Client: What is the target, and where does the antibody sit on it?

Consultant: It is a YxiE-like universal stress protein from Ascidiacea. The antibody Fv lies along a mostly helical site bordered by loop and strand residues. Every structure and binding effect here comes from computation, with no experiment behind it.

Client: Here is the target: MKVLVAVDPSNIAEGAFDWYIKNVHQPDNEIVVCHQAEQPKLPTLGHGGAFPAEEIARIMTEHNKTLADLENQYTMKSKQAKKSKVVVETTEGKPGQAIVKLAEKSQVDLIVMGTRGQGAIRRTILGSVSDYVLHHTKIPVLICHG

And the starting Fv: VH: EVQLQESGAELMKPGASVKISCKATGYSSLFQGLEWIKQRPGHSLEWIGEIFINLGVAYYNEKVKGKVTFTADASSNTAYMQLSSLTSEDSAVYYCARGRSFFAYWGQGTTLTVSS VL: DIELTQSPATLSVTPGDSVSLSCRASQSEKNSLHWYQQKSHESPRLLIKYALNLLSGIPSRFSGSGSGTDFTLSINSVETEDFGVYFCQQRDRNRVTFGGGTKLDIK

Predicted starting complex, target first:
């Protein structure tokens, strides 16, 4: 069985990964750990004109460090899968669309994700990403509470 | 598939300037930099800096300030590194590479020889 | 800046021997240490990411270990194609550091 686990820096995403490993994972499964990399919000050119190149470089550097730290975290956690094949990938674009596209392209049998992600509004039962994935794929989706 | 193709070997005289190119094909990301790395014969690898090709924004190792200028052509997905006031210390292989924390993709290297 | 110290500088072995190459960091952040192989006249090749994770297509005789500041690349039963120079590399935000390298030579 090939499984896509969608992650972000949140504890809910980490909980979903941990729950899958503990309760569902089998040694012959393959895992694709997926995080969507949105472009960081850059200052607009509205009234201010050009933004200093050094500040843009700093913003991009911090963004890339955040993504590298996330990849590192799940690369290390993937040791919990022992002998299973695990690939950690960062995708680009809108999070829900990127997850569905990668899951279909990789022909996964199951998508695992948390109920909410980074930046989720406390009042919602499902975050916008998990809601999108549920409504835009026929692949089974496992949703975990944090 | 990301592939990095560098320009050919250069033989230069001291005091001249040279421009080395690296063309990226395949996937290109606005928020993933293209890295430049120097290797003198018998020495380790030395990071020079990075450029974000689509933004034209560069970040340099402080040790190369004033020696190196990065530029890019976003339409051809090509990065350029210009070295000025060449000395024998600039004789090296220059790699371009791509990645965030680690570098999975490397150009073939451009050999620069500076001799009188 | 983070410094990476590799030892030994040169290691001479016979094919079939098992070896360990050391990389020590002056400081470390979440095991963001990576290993490369460079053969003569070739670009570096990534072998191991994040200290422990072997890249697809790399022979299983290669393994990484260590954490914090002390890291090891191990080769179980060295083959003739394994001779070359091995580098460790770390990135802290925009700053990239390579170790001095360990040359693996035939005895």
């Amino acid at each position: 069985m090939k499984v896509l686990v969608a992650v972000d820096p949140s504890n809910i995403a980490e909980g979903a990964f941990d729950w899958y490993i503990k309760n569902v994972h089998q040694p012959d499964n393959e895992i694709v750990v997926c995080h969507q990399a949105e472009q960081p919000k850059l200052p607009t050119l509205g009234h201010g004109g050009a933004f200093p190149a050094e500040e843009i470089a700093r913003i991009m550097t911090e963004h890339n460090k955040t993504l590298a730290d996330l990849e590192n975290q799940y690369t290390m956690k993937s040791k919990q899968a022992k002998k299973s094949k695990v690939v950690v990938e960062t995708t680009e674009g809108k999070p829900g669309q990127a997850i569905v596209k990668l899951a279909e392209k990789s022909q996964v049998d199951l998508i695992v994700m948390g109920t909410r992600g980074q930046g989720a509004i406390r009042r919602t039962i499902l975050g916008s990403v998990s809601d999108y994935v549920l409504h835009h794929t026929k692949i089974p989706v496992l949703i975990c509470h944090g | 598939e990301v592939q990095l193709q560098e320009s050919g070997a250069e033989l230069m005289k001291p005091g001249a300037s040279v421009k080395i190119s690296c063309k990226a094909t395949g996937y290109s990301s606005l928020f993933q930099g293209l890295e430049w790395i120097k290797q003198r014969p018998g020495h380790s690898l030395e990071w020079i800096g990075e450029i974000f090709i689509n933004l034209g924004v560069a970040y340099y190792n402080e040790k190369v300030k004033g020696k190196v200028t990065f530029t890019a052509d976003a339409s051809s997905n090509t990065a350029y590194m210009q070295l000025s006031s060449l000395t024998s210390e600039d004789s090296a292989v220059y790699y371009c590479a791509r990645g965030r924390s680690f570098f999975a993709y490397w150009g073939q290297g451009t050999t620069l020889t500076v001799s009188s | 800046d983070i410094e990476l110290t590799q030892s030994p500088a040169t290691l001479s072995v016979t094919p079939g021997d098992s070896v360990s190459l050391s990389c020590r960091a002056s400081q470390s952040e979440k095991n963001s240490l990576h290993w490369y192989q460079q053969k003569s006249h070739e670009s570096p090749r990534l072998l191991i990411k994040y200290a422990l994770n072997l890249l697809s297509g790399i022979p299983s005789r290669f393994s990484g270990s260590g954490s914090g500041t002390d890291f090891t690349l191990s080769i179980n039963s060295v083959e003739t194609e394994d001779f070359g120079v091995y580098f460790c590399q770390q990135r802290d935000r925009n700053r990239v550091t390579f170790g001095g390298g360990t040359k693996l030579d035939i005895k």

How do they meet?

Consultant: HC and LC mark the antibody's heavy and light chains, each numbered sequentially; unmarked residues are the target's. HC Phe31, HC Phe52 and HC Leu55 gather around Met60, while LC Tyr50 lies against Glu71, Asn72 and Thr75. This design is our baseline until a mutant beats it.

Client: Tell me what HC serine 29 to leucine, HC leucine 55 to methionine and LC arginine 93 to lysine do to affinity.

Consultant: They lower predicted affinity sharply. In the baseline, HC Ser29 hydrogen-bonds to Glu92, HC Leu55 touches Met60, and LC Arg93 forms a salt bridge with Glu62. The mutant has no reliable modelled placement, so the cause is unclear.

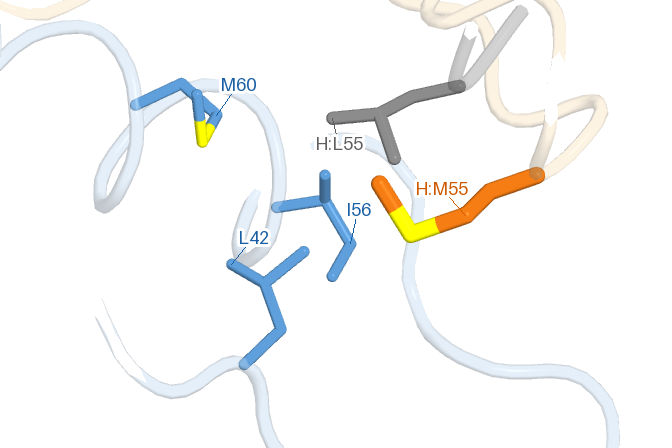
HC leucine 55 to methionine near Leu42, Ile56 and Met60, with the old side chain gray, the new one orange and target residues blue. Each close-up shows one of several predicted models, with close polar atoms joined by dashes; the text counts only contacts that most of the models share.

Client: Could you give me your verdict on HC leucine 55 to aspartate with LC asparagine 31 to aspartate: help, hindrance or neither?

Consultant: A major predicted hindrance. The original residues rest against Met60 and Met76, respectively. Carboxylates probably suit those greasy neighbours poorly, though the mutant's position is too uncertain to confirm it.

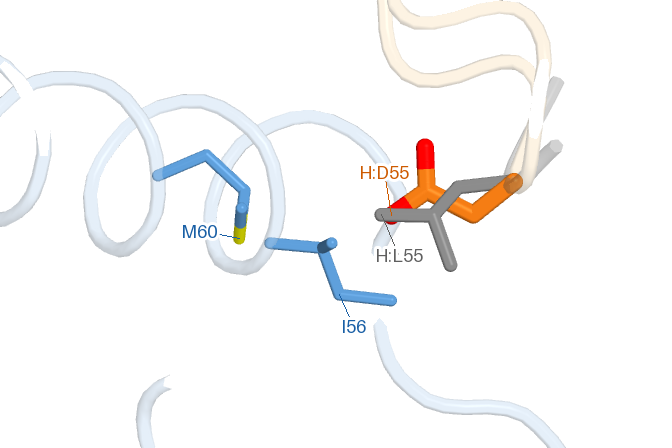
HC leucine 55 to aspartate, overlaid on the baseline pose beside Ile56 and Met60.

Client: Should I expect LC tyrosine 50 to lysine to boost binding?

Consultant: No, expect a steep decline. The tyrosine covers Glu71, Asn72 and Thr75 and hydrogen-bonds to the Ala68 backbone. With lysine, no convincing complex emerges. A flexible, charged chain apparently cannot replace that broad ring.

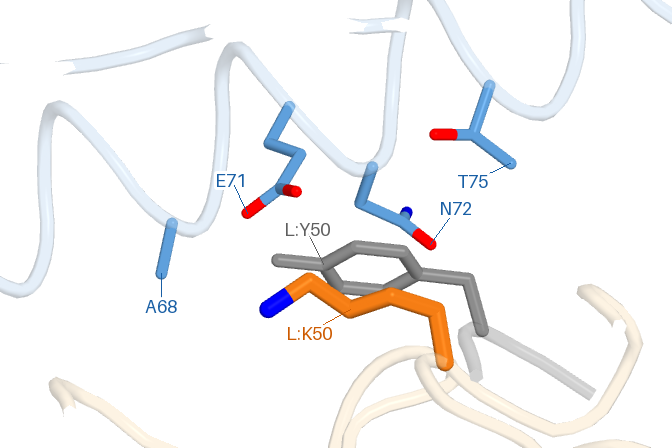
LC tyrosine 50 to lysine beside Ala68, Glu71, Asn72 and Thr75.

Client: If HC phenylalanine 31 to serine went in, would the complex be more or less stable?

Consultant: About equally stable in the model, so the baseline stays. Serine gives up the ring's contacts with Gln39, Pro40, Met60, His63 and Glu92 but keeps the backbone hydrogen bond to Asn64. A new salt bridge from HC Arg100 to Glu92 may compensate.

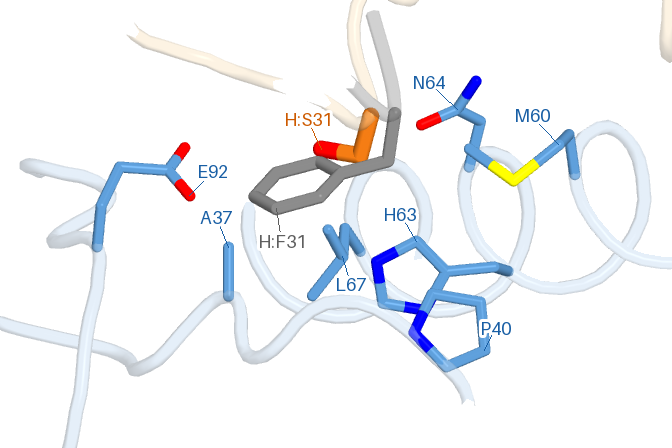
HC phenylalanine 31 to serine among Pro40, Met60, His63, Asn64 and Glu92.

Client: Tell me how affinity responds to HC leucine 30 to arginine, HC phenylalanine 102 to tyrosine and LC valine 96 to isoleucine.

Consultant: It is predicted to rise, and all three enter the baseline. HC Arg30 hydrogen-bonds to Gln39, which leucine only grazes. HC Tyr102 keeps the ring against Glu71 and adds a hydrogen bond to it, while LC position 96 makes no lasting contact either way.

Elsewhere, HC Phe31 reaches Thr90, and HC Arg100 gains a salt bridge to Glu71 and a hydrogen bond to the Val88 backbone. Hydrogen bonds from HC Ser29 to Glu92 and LC Ser32 to Asn72 disappear. The new polar contacts plausibly outweigh those losses, but no single substitution can take the credit.

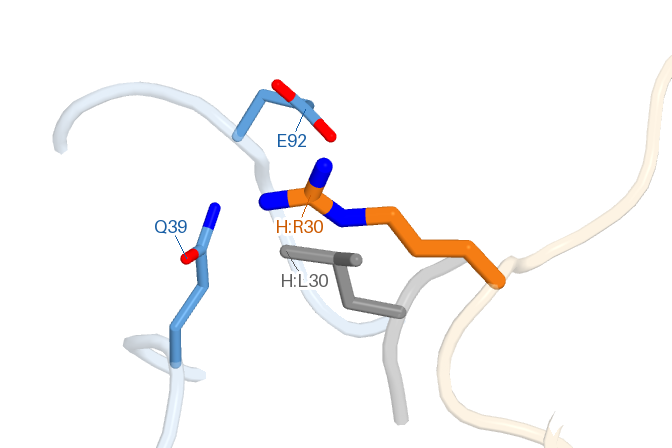
HC leucine 30 to arginine near Gln39 and Glu92.

Client: What is your verdict on HC phenylalanine 31 to isoleucine, LC tyrosine 50 to lysine and LC arginine 93 to serine?

Consultant: A large hindrance to computed binding. HC Ile31 still touches Met60 and Thr90 but leaves Gln39 and Pro40. LC Lys50 pairs with Asp69 while losing Glu71 and Thr75, and LC Ser93 lacks the bridge to Glu62. The antibody shifts, and LC Lys49 loses its salt bridge to Glu71. One new charge pair seems poor compensation.

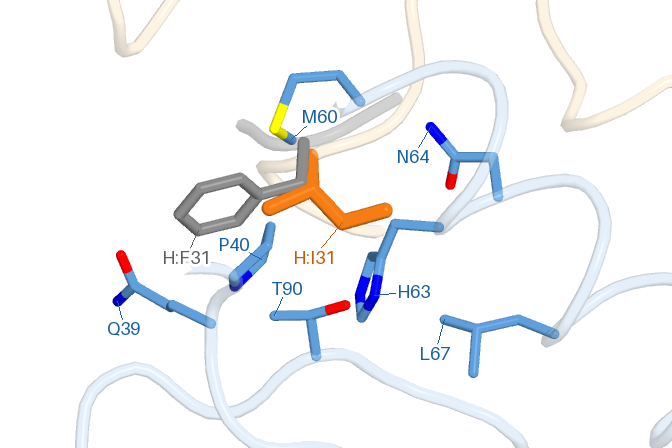
HC phenylalanine 31 to isoleucine among Gln39, Pro40, Met60, His63 and Thr90.

Client: Should I expect a boost from HC leucine 55 to methionine alone?

Consultant: No, expect essentially no change, so leucine stays. Both side chains contact Leu42 and Met60, and HC Val57 additionally reaches Ala53. This patch seems content with either similarly sized hydrophobic residue.

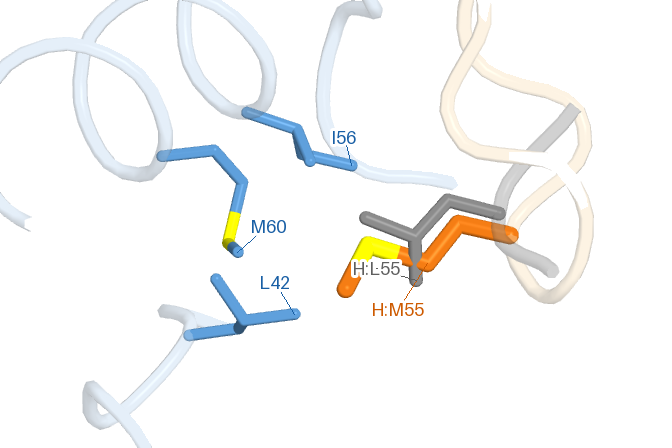
HC leucine 55 to methionine beside Leu42, Ile56 and Met60.

Client: With LC tyrosine 50 to asparagine, would the complex be more or less stable?

Consultant: Less stable, by prediction. Asparagine merely brushes Asn72, losing the ring's packing and the Ala68 hydrogen bond. HC Arg100 also trades its Glu71 salt bridge for a hydrogen bond to Asn64. Asparagine is probably too small to cover this part of the helix.

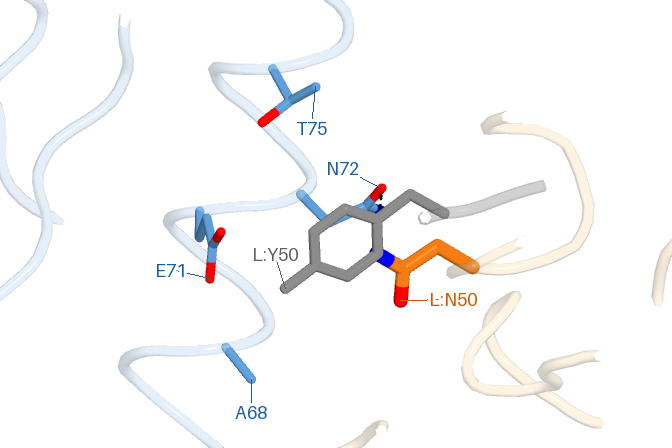
LC tyrosine 50 to asparagine beside Ala68, Glu71, Asn72 and Thr75.

Client: Tell me what HC phenylalanine 52 to leucine, HC valine 57 to leucine and LC asparagine 31 to tyrosine do to affinity.

Consultant: They lower modelled affinity greatly. HC Leu52 still meets Met60, and LC Tyr31, like asparagine, only skims Asn72. HC Leu57 keeps Ile56 but exchanges Ala57 for Phe51 and Ala53. The antibody moves, separating HC Leu55 from Met60 and costing HC Phe31 its Asn64 hydrogen bond and Thr90 contact. Shape may therefore matter here as well as hydrophobicity.

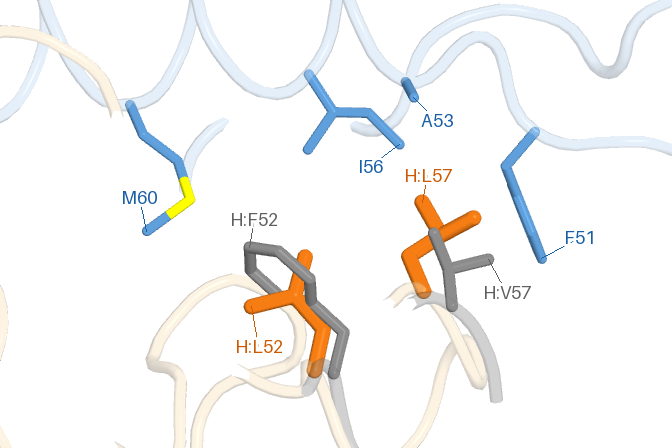
HC valine 57 to leucine and HC phenylalanine 52 to leucine near Phe51, Ala53, Ile56 and Met60, with the baseline overlaid on the mutant's pose.

Client: Are HC phenylalanine 52 to methionine, LC lysine 49 to arginine and LC tyrosine 50 to lysine a help, a hindrance or neither?

Consultant: A severe hindrance in the prediction. The originals supply packing against Met60, a salt bridge to Glu71 and the ring over Asn72 and Thr75. The mutant cannot be placed with confidence. LC Lys50 is a suspect, given its effect alone, but the others may contribute.

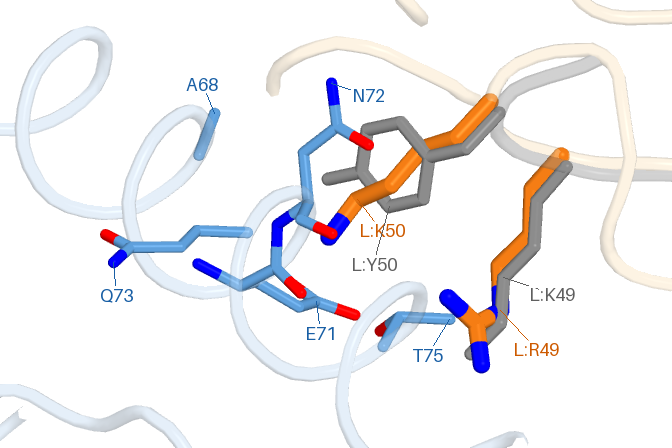
LC tyrosine 50 to lysine and LC lysine 49 to arginine, overlaid on the baseline pose near Glu71, Asn72 and Thr75.

Client: Should I expect HC arginine 30 to glutamine with HC tyrosine 102 to arginine to boost binding?

Consultant: No, expect a decline. HC position 30 switches its hydrogen bond from Gln39 to Glu92. HC Arg102 forms a salt bridge with Glu71 in place of tyrosine's packing and hydrogen bond. Glu71 already has two positive partners, so a third may add little.

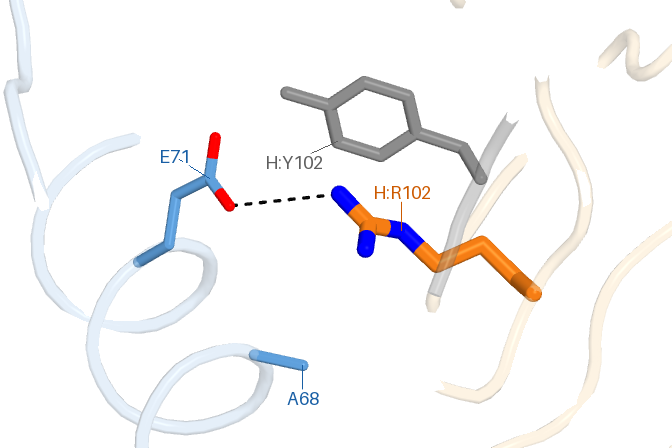
HC tyrosine 102 to arginine beside Ala68 and Glu71.

Client: If HC arginine 100 to leucine, HC tyrosine 102 to arginine and LC leucine 52 to methionine went in, would the complex be more or less stable?

Consultant: Less stable, as modelled. HC Leu100 still lies against Asn64 and Leu67, but cannot make arginine's bonds to Glu71 and the Val88 backbone. HC Arg102 again replaces ring packing with a salt bridge, and LC Met52 hardly reaches Met76, which leucine contacts well. HC Arg30 also loses its Gln39 bond. Any of these could matter.

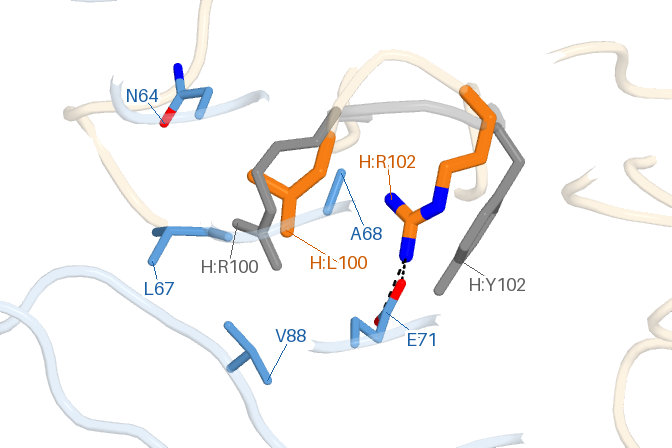
HC arginine 100 to leucine and HC tyrosine 102 to arginine near Asn64, Leu67, Glu71 and Val88.

Client: Tell me what HC glutamine 32 to asparagine does to affinity.

Consultant: It raises predicted affinity and joins the baseline. Both residues only graze Asn64, so local contacts don't explain the gain. LC Ser32 recovers its hydrogen bond to Asn72, suggesting an indirect effect.

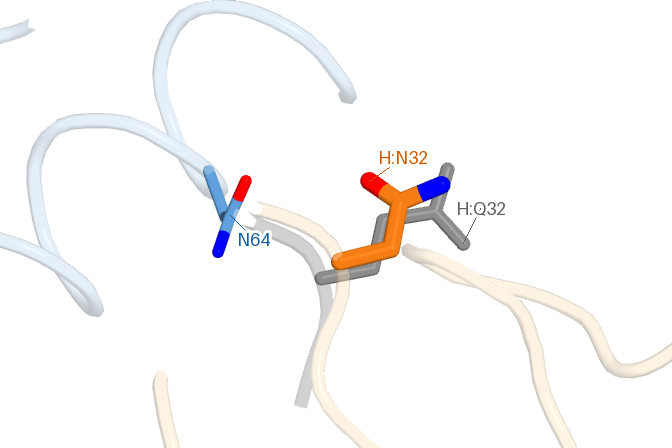
HC glutamine 32 to asparagine beside Asn64.

Client: Could you give me your verdict on HC arginine 100 to lysine with LC tyrosine 50 to phenylalanine?

Consultant: Neither help nor hindrance, by prediction, so the baseline stands. HC Lys100 retains Asn64, Leu67 and the Val88 backbone bond but loses the Glu71 bridge. LC Phe50 covers the same residues as tyrosine, which lacks its Ala68 bond in this baseline. Gains elsewhere, including a hydrogen bond from HC Glu50 to Thr61, may offset the lost bridge.

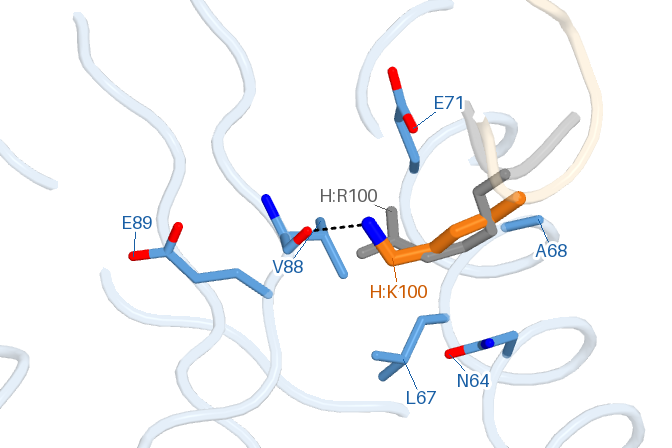
HC arginine 100 to lysine among Asn64, Leu67, Glu71 and Val88.

Client: Should I expect a boost from HC phenylalanine 31 to methionine, HC phenylalanine 52 to leucine and LC leucine 52 to glutamine?

Consultant: No, expect a large decline. Both HC replacements still touch Met60, but HC Met31 loses Pro40 and the Asn64 bond, and HC Leu55 leaves Met60. LC Gln52 scarcely meets Met76, while LC Ser32 loses Asn72 and LC Tyr50 loses Thr75. The fit appears to loosen on both chains.

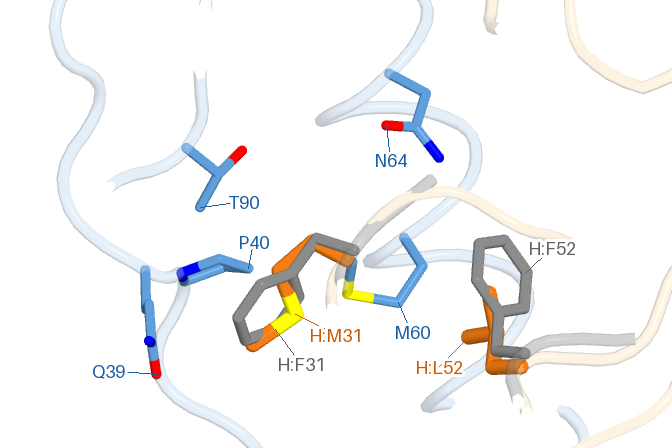
HC phenylalanine 31 to methionine and HC phenylalanine 52 to leucine near Gln39, Pro40, Met60, Asn64 and Thr90.

Client: With HC isoleucine 53 to leucine and LC tyrosine 50 to phenylalanine, would the complex be more or less stable?

Consultant: More stable in the model, and both are kept. HC position 53 has no persistent target contact before or after, and LC Phe50 preserves the packing against Glu71, Asn72 and Thr75. The hydroxyl seems dispensable, but the contacts don't explain the improvement.

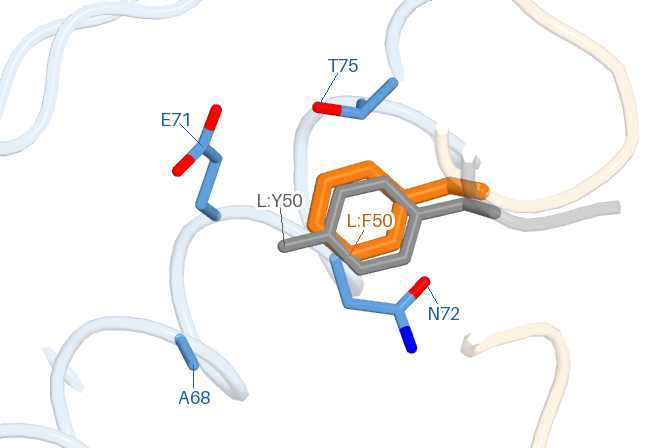
LC tyrosine 50 to phenylalanine beside Ala68, Glu71, Asn72 and Thr75.

Client: Which design is best overall?

Consultant: That one, predicted to bind far better than the start. It carries HC Arg30, Asn32, Leu53 and Tyr102 on one chain, and LC Phe50 and Ile96 on the other: VH: EVQLQESGAELMKPGASVKISCKATGYSSRFNGLEWIKQRPGHSLEWIGEIFLNLGVAYYNEKVKGKVTFTADASSNTAYMQLSSLTSEDSAVYYCARGRSYFAYWGQGTTLTVSS VL: DIELTQSPATLSVTPGDSVSLSCRASQSEKNSLHWYQQKSHESPRLLIKFALNLLSGIPSRFSGSGSGTDFTLSINSVETEDFGVYFCQQRDRNRITFGGGTKLDIK

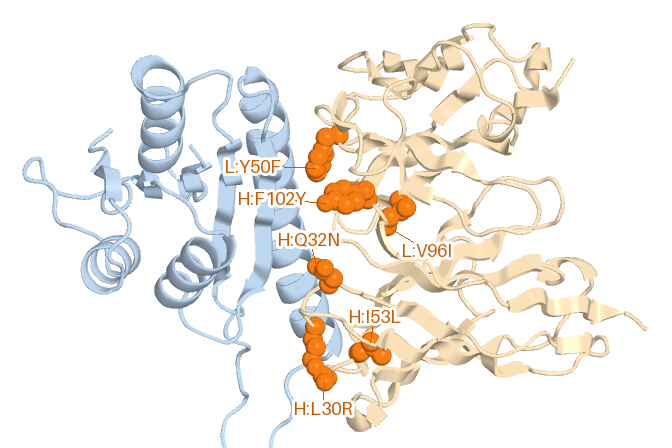
The final complex, with the target pale blue, the antibody pale orange and side chains differing from the start as orange spheres.

Client: So what does this target want from a binder?

Consultant: The predictions favor hydrophobic packing around Ile56 and Met60, from phenylalanine at HC 52, valine at HC 57 and leucine or methionine at HC 55. HC Phe31 joins in, though serine is tolerated in the starting design, where the Asn64 backbone bond survives.

Around Glu71, they favor an aromatic ring at LC 50, tyrosine at HC 102, and long positive side chains at LC 49 and HC 100, the latter reaching the Val88 backbone. LC Leu52 covers Met76. Complementary charges complete the modelled interface: LC Arg93 with Glu62, LC Lys30 with Asp69, and LC Glu29 and LC Asp92 with Lys65.

They most clearly disfavor lysine or asparagine at LC 50. Aspartate beside the target's methionines, losing the HC 52 ring and arginine at HC 102 also look unfavorable, though each appears only alongside other substitutions.